# A nanobody interface with a Poribacteria DUF4878 protein

Target, a DUF4878 domain-containing protein from Poribacteria bacterium: MKPRYAILTILLLVACLNRNTPQAVTEDFIYNYYKLANQEAALQLTSGLATEMLEAEIGRLQEVRAPGDPAPEMPKMEYKQTGKETSSEVENVTHVLFNYQLTIKNRGGKTTHTRKVVITTENIDGQWKVVNFDEY

Starting nanobody (VHH): QVQLVESGGGLVQAGGSLRLSCAASGYVNSILTMGWYRQAPGKERELVAGISFSSGTSYYADSVKGRFTISRDNAKNTVYLQMNSLKPEDTAVYYCAALARSENASRYWGQGTQVTVSS

Co-folded model of the target and the binder:
Amino acid sequence: MKPRYAILTILLLVACLNRNTPQAVTEDFIYNYYKLANQEAALQLTSGLATEMLEAEIGRLQEVRAPGDPAPEMPKMEYKQTGKETSSEVENVTHVLFNYQLTIKNRGGKTTHTRKVVITTENIDGQWKVVNFDEY
Amino acid sequence: QVQLVESGGGLVQAGGSLRLSCAASGYVNSILTMGWYRQAPGKERELVAGISFSSGTSYYADSVKGRFTISRDNAKNTVYLQMNSLKPEDTAVYYCAALARSENASRYWGQGTQVTVSS
């Protein structure tokens, strides 16, 4: 392989490992927030409105949980990306939106509910962040 | 659908100030950004200022930095453009614009408001 092709191959490998992309940040957010129900870890991936929403949620959870209470049983959660859209206002503002379907099973898996969520990402000072998420 | 209504344009002397307002209605929870574009006679429409509704980040064209300030009132779904130290070259029709996330991202425009800066 000539050196020019080796350089291209290395760039593709680095792109696959790069977690500072709209896709990667969204995957990390949905895994932490929806799959693991880990609001604190998800918070690290957010900015703007999404941060405000998670901070409020964390505050509410701290009010209802006493120290030593058992952790609530987590519902089974599965998710599937159903779409992606890129929207730009100008050269400096780009939003990348990801549509997901969530499948939620209650305890024992006897009841299945579906929800749709739109995850909105924006580049803020060189970092892709989840800036909003809406369920519908 | 998002609807945008501008106000606040008019005639002003060079060095003066105007405040434009743009009220959004309809599916306002879908708004990603709002901002202002302008178009002078014989020129292309150009961005003046914008604000991200999700992050609060503001953006300005170089020609207006330090003179114009964009802000928003979240309770009223309204953005404002405070235009200070106006120059004759700021004369244009100013359009409010919104980028919204619906099933497909869509750009919406207001009707435009005339700003005229006299020498």
């Amino acid at each position: 392989m000539k050196p020019r092709y080796a350089i291209l191959t290395i760039l593709l490998l680095v792109a696959c490992l790069n977690r500072n992309t709209p896709q990667a940040v969204t995957e990390d957010f949905i895994y932490n927030y929806y799959k693991l129900a880990n609001q604190e870890a998800a918070l690290q991936l957010t900015s703007g409105l999404a941060t405000e929403m998670l901070e409020a949620e964390i505050g509410r959870l701290q009010e209802v949980r006493a120290p030593g209470d058992p952790a609530p049983e987590m519902p089974k959660m599965e998710y599937k990306q159903t779409g992606k859209e890129t929207s730009s206002e100008v050269e400096n503002v780009t939003h990348v939106l990801f549509n997901y379907q969530l499948t939620i099973k209650n305890r024992g898996g006897k009841t299945t509910h579906t929800r749709k969520v739109v995850i909105t990402t924006e580049n803020i000072d060189g970092q892709w962040k989840v800036v909003n998420f809406d369920e519908y | 659908q998002v609807q945008l209504v501008e106000s606040g344009g008019g005639l002003v002397q060079a060095g003066g100030s105007l405040r434009l307002s743009c009220a959004a209605s309809g599916y306002v929870n879908s708004i990603l950004t709002m901002g202002w574009y302008r178009q002078a006679p014989g020129k292309e429409r150009e961005l003046v200022a914008g604000i991200s509704f999700s992050s609060g980040t503001s953006y300005y064209a170089d020609s207006v930095k330090g003179r114009f300030t964009i802000s928003r009132d979240n309770a009223k779904n309204t953005v404002y453009l405070q235009m200070n130290s106006l120059k004759p070259e700021d004369t244009a029709v100013y359009y409010c614009a919104a980028l919204a996330r619906s099933e497909n991202a869509s750009r919406y425009w207001g009707q435009g408001t005339q700003v005229t800066v006299s020498s």

The site is a face of β-strands where the target's acidic Glu85, Glu89, Glu122 and Asp134 accompany its nonpolar Val93, Leu97, Val118, Ile124 and Val131, with helical Leu49 and Met53 alongside. Numbering is sequential along each chain and follows no antibody scheme.

All structures and binding outcomes here are computed predictions, with no experimental measurement behind them. Each variant mutates the best nanobody so far, called the reference, and is compared with it.

## CDR1 and CDR3 on the strand face

Arg107→Gln replaces a CDR3 residue that forms a salt bridge with target Glu89. With this mutation, affinity will probably decrease. The variant has no reliably placed complex, but the result suggests that a neutral amide cannot stand in for the positive charge.

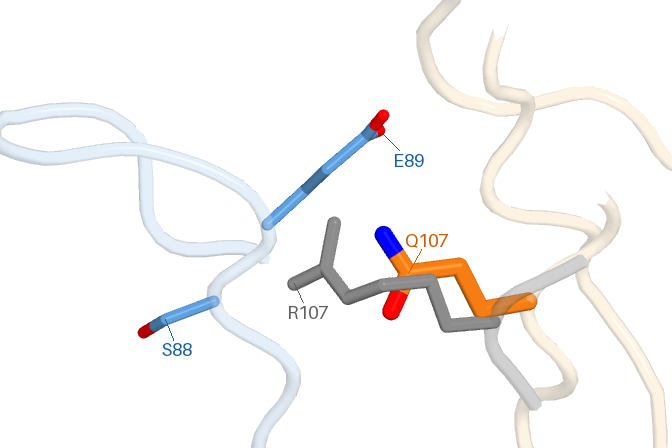
Arg107→Gln, with the old side chain gray, the new one orange, and target Ser88 and Glu89 blue. Dashes in these pictures mark polar contacts in a single prediction; some don't hold up in repeat predictions, and the text doesn't count them.

Thr33→Val alters a CDR1 residue that hydrogen-bonds to target Glu89 and rests against it. This variant is predicted to be a weaker binder than the reference, and its placement is uncertain. Valine has nearly the shape of threonine, so the missing hydroxyl is the likely cause.

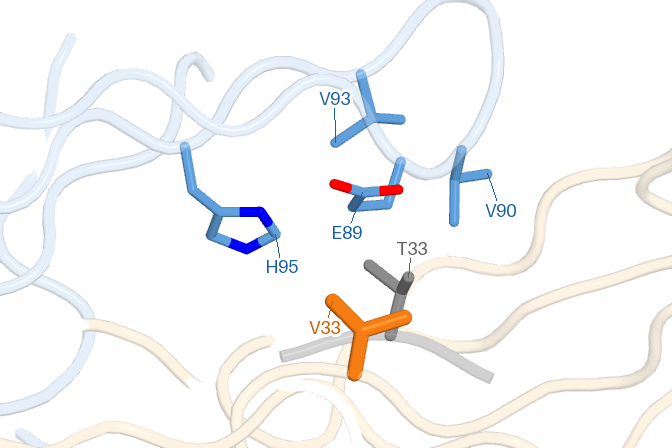
Thr33→Val near target Glu89, Val90, Val93 and His95.

Leu32→Gln/Arg101→Asn changes a CDR1 leucine lying against target His95 and a CDR3 arginine that contacts target Leu97 and pairs with Asp134. The change is expected to hurt binding. No dependable geometry emerges; lost packing or lost charge could be responsible, and the two mutations cannot be separated.

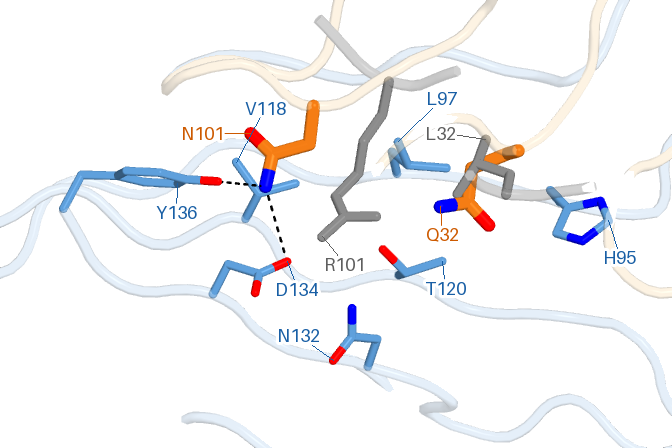
Leu32→Gln/Arg101→Asn with target His95, Leu97, Asp134 and their neighbors.

## The CDR2 side and the neighboring loops

Thr57→Phe changes a CDR2 residue that only grazes target Glu122. Modelled association is strongly disfavored relative to the reference. The binder finds no convincing position, perhaps because a large nonpolar ring suits this spot beside a carboxylate less than a small hydroxyl-bearing side chain does.

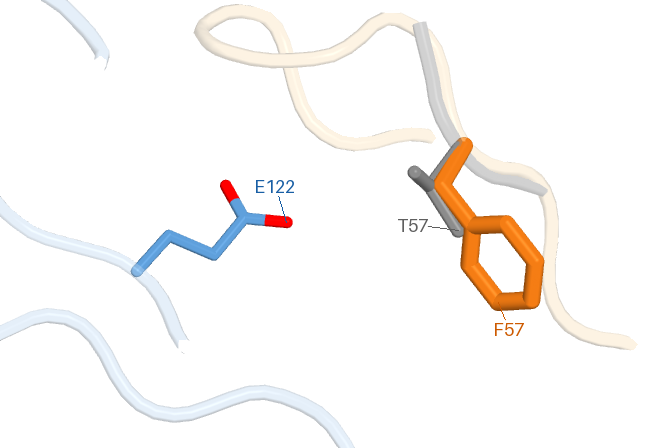
Thr57→Phe beside target Glu122, with the variant overlaid on the earlier pose.

Asn29→Arg/Ser54→Ala combines a CDR1 position lacking stable target contact with a CDR2 position that touches target Val131 and shares a backbone hydrogen bond with target Leu49. Affinity will probably increase greatly, and this variant becomes the reference.

Arg29 forms a salt bridge with target Asp134 and a hydrogen bond to the backbone of target Glu135. Ala54 keeps the backbone bond and lies against both Leu49 and Val131, while binder Leu32 gains contact with target Leu97. A new charge pair and a better nonpolar match may both contribute, though neither mutation is tested alone.

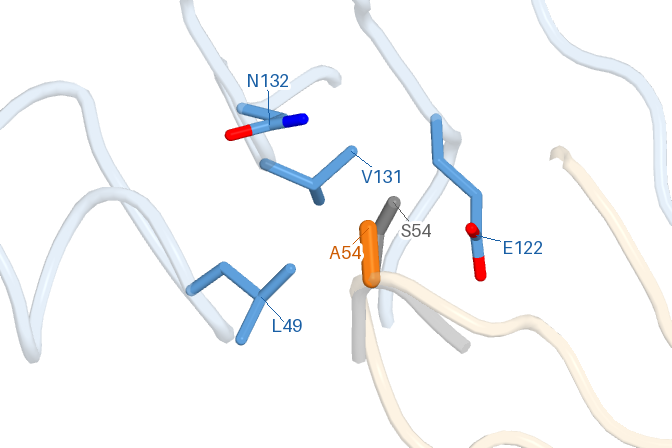
Ser54→Ala among target Leu49, Glu122, Val131 and Asn132.

Ser102→Glu replaces a CDR3 residue with a backbone hydrogen bond to target Glu85. The variant is predicted to be a much weaker binder. Glu102 holds no lasting contact, and binder Leu32 and Ser52 lose target His95, while Tyr37 loses target Glu89. New contacts from binder Thr33, Leu47 and Arg107 to target Glu91 do not compensate. Repulsion from Glu85 plausibly unsettles the interface.

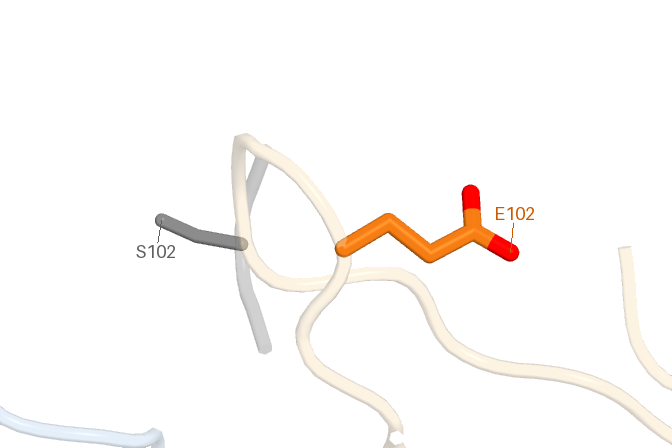
Ser102→Glu, with the old binder overlaid on the new pose.

Thr57→Ile removes a CDR2 threonine that, in the current reference, hydrogen-bonds to target Glu122. The change hurts predicted binding. Ile57 leans on target Ile124 instead, and this nonpolar contact apparently fails to repay the lost polar one.

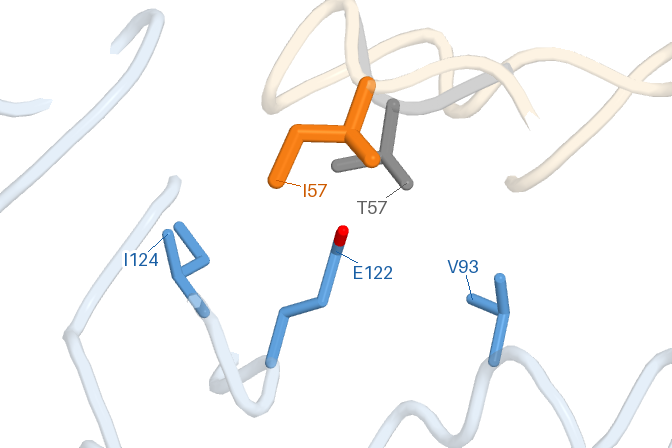
Thr57→Ile with target Val93, Glu122 and Ile124.

Phe53→Val shrinks a CDR2 side chain that just brushes target Leu49. Computed association is favored over the reference, and the mutation is carried forward. Val53 touches Leu49 just as lightly, so the contacts do not explain the gain.

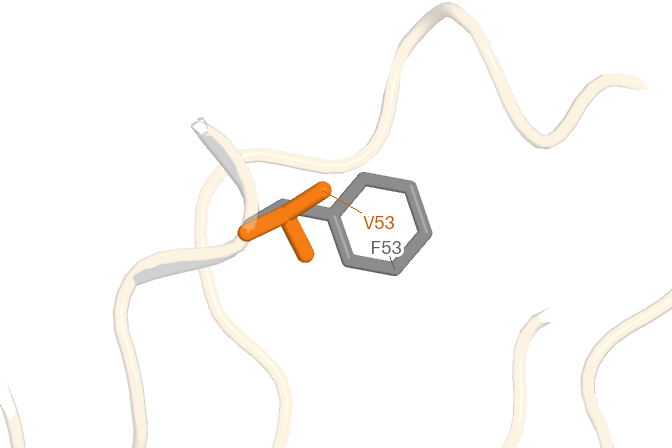
Close-up of Phe53→Val.

## Around target Asp134 and Glu122

Arg101→Gln removes the CDR3 arginine that lies against target Leu97 and Val118 and forms a salt bridge with Asp134. Affinity will probably increase, and the variant becomes the reference.

The binder shifts. Gln101 contacts target Val118 and Asn132, hydrogen-bonds to Thr120 and makes a backbone hydrogen bond with Tyr136. Binder Tyr27 gains a hydrogen bond to target Asp134, and Arg29 reaches target Met53 and Asn132. In exchange, binder Leu32, Tyr37 and Ser52 lose contacts with target Leu97, Glu89 and His95, respectively. Glutamine seems to fit this partly polar patch, and Arg29 may make a second positive charge near Asp134 unnecessary.

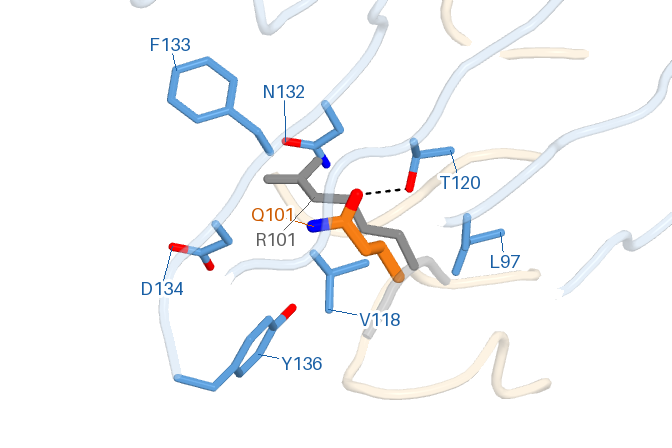
Arg101→Gln with target Val118, Thr120, Asn132, Asp134 and Tyr136, the old binder overlaid on the new pose.

Tyr27→Asn replaces the CDR1 tyrosine that now rests on target Asp134 and hydrogen-bonds to it. The variant is predicted to be about as effective a binder, and the reference stays. Asn27 makes no persistent contact, suggesting that the tyrosine's contacts add little.

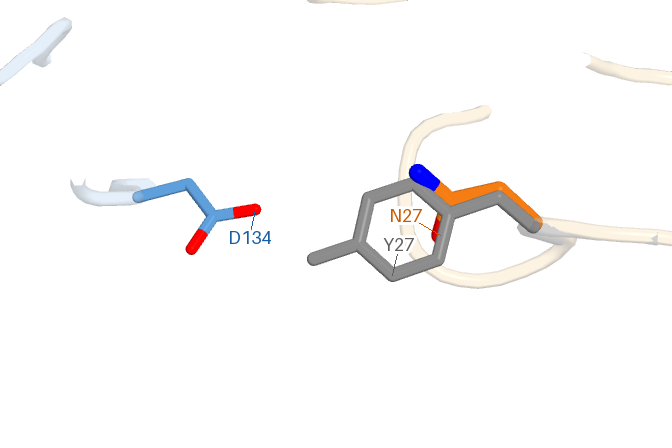
Tyr27→Asn beside target Asp134.

Ser52→Ile changes a CDR2 serine that hydrogen-bonds to target Glu122. The change is expected to hurt binding severely, and no trustworthy arrangement of the complex is found. Isoleucine has no hydroxyl to offer the carboxylate and may also crowd the site.

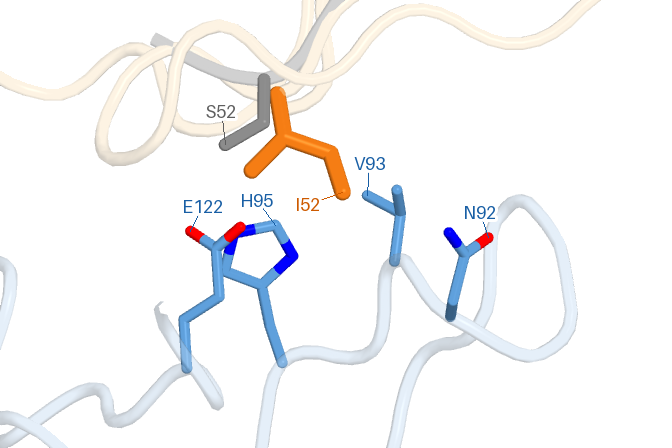
Ser52→Ile overlaid on the earlier pose, with target Asn92, Val93, His95 and Glu122.

Ser30→Asn enlarges a CDR1 residue in marginal contact with target Asn132. Modelled association is on par with the reference, so the mutation is not kept. Asn30 hydrogen-bonds to target Asn132, Asp134 and Tyr136, but these bonds may merely replace ones made with water.

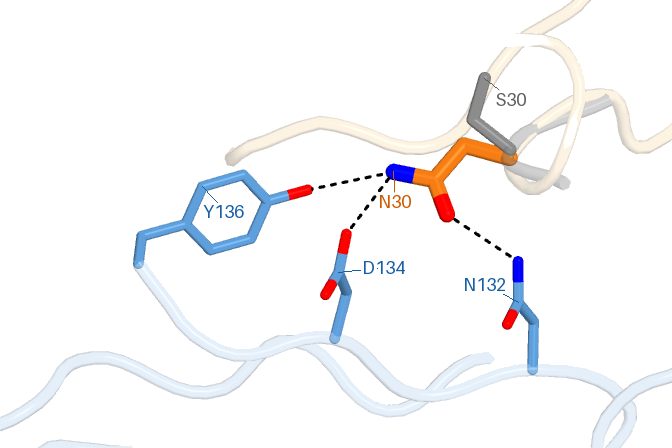
Ser30→Asn with target Asn132, Asp134 and Tyr136.

## Around target Thr120 and the flanking contacts

Gln101→His replaces the CDR3 glutamine that contacts target Val118, Thr120, Asn132 and Tyr136. Affinity will probably fall sharply. His101 sits against target Leu97 and Val118 without either of glutamine's hydrogen bonds, and Leu97 gains binder Leu32 as a partner while losing Ala105. The rigid ring likely cannot reproduce the bonding geometry that the flexible glutamine allows.

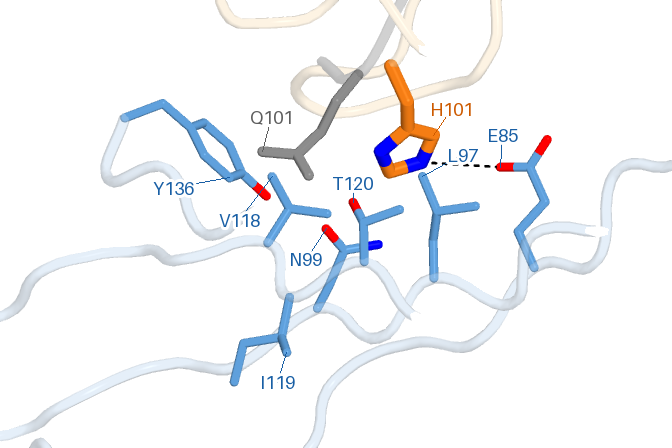
Gln101→His with target Leu97, Val118, Thr120, Tyr136 and their neighbors.

Ala54→Leu/Thr57→Val alters CDR2 residues that now touch target Val131 and Val93, respectively. The variant is predicted to be a weaker binder. In a shifted pose, Leu54 contacts target Thr120, Val131 and Asn132 and shares a backbone bond with Leu49, while Val57 meets target Ile124.

Binder Tyr59 and Gln101 gain packing, but Tyr27 loses its bond to target Asp134 and Arg29 loses target Met53 and Asn132. The larger leucine may displace CDR1, or the missing hydroxyl at position 57 may again be costly; this pair cannot tell the two apart.

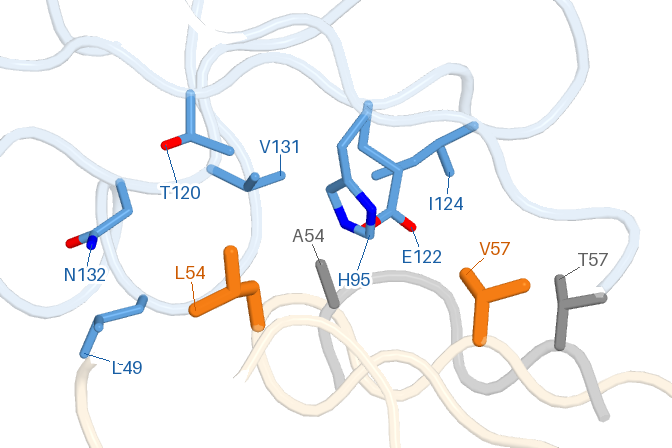
Ala54→Leu/Thr57→Val with target Leu49, Thr120, Ile124, Val131 and Asn132.

Glu103→Asp shortens a CDR3 residue that forms a salt bridge with target Lys116, touches Tyr136 and has a backbone hydrogen bond with Asn99. The change is about neutral for predicted binding and is not kept. Asp103 retains all but the salt bridge, which therefore seems to contribute little.

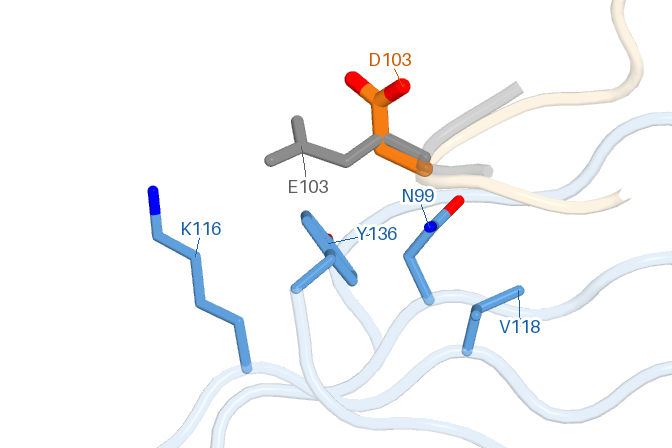
Glu103→Asp with target Asn99, Lys116, Val118 and Tyr136.

Tyr27→Met replaces the CDR1 tyrosine that contacts and hydrogen-bonds to target Asp134. Computed association is on par with the reference, which is retained. Met27 has no stable contact, and binder Arg29 loses its contacts with target Met53, Phe133 and Asp134. Even that salt bridge thus appears dispensable here, a tolerance the contacts do not explain.

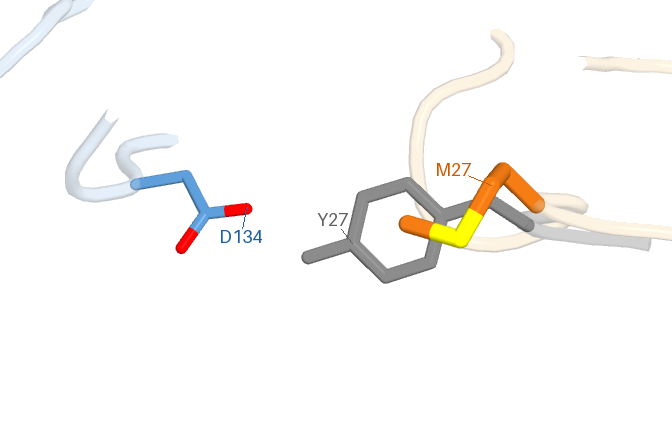
Tyr27→Met beside target Asp134.

## The whole interface

The best design carries Asn29→Arg/Phe53→Val/Ser54→Ala/Arg101→Gln. It is predicted to bind far better than the starting nanobody, with a confidently modelled interface.

Its sequence: QVQLVESGGGLVQAGGSLRLSCAASGYVRSILTMGWYRQAPGKERELVAGISVASGTSYYADSVKGRFTISRDNAKNTVYLQMNSLKPEDTAVYYCAALAQSENASRYWGQGTQVTVSS

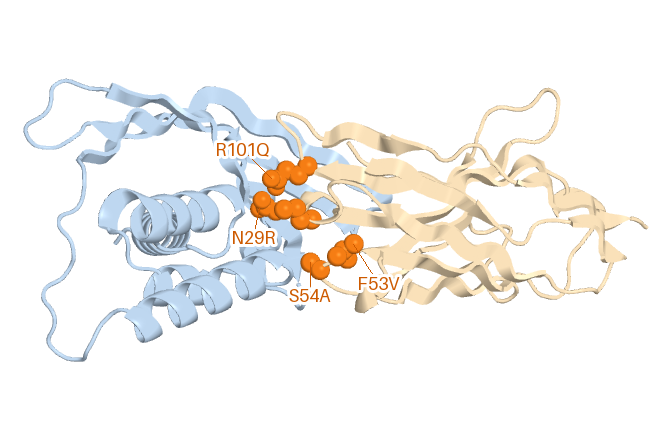
The final complex, with the target pale blue, the binder pale orange and side chains that differ from the start as orange spheres.

The predictions favor polar partners for the target's glutamates: a hydroxyl at binder position 33 and a positive charge at 107 for Glu89, and a small hydroxyl-bearing residue at 52 for Glu122. They also favor threonine at 57, valine over phenylalanine at 53, and Arg29 together with Ala54. With that pair present, glutamine is preferred at 101, where it hydrogen-bonds to target Thr120.

They disfavor nonpolar replacements at binder positions 33, 52 and 57, histidine at 101, and glutamate at 102 near target Glu85. Binder positions 27, 30 and 103 tolerate the substitutions tried, so adding or preserving a contact there matters less to predicted binding than keeping the polar partners of target Glu89, Thr120 and Glu122.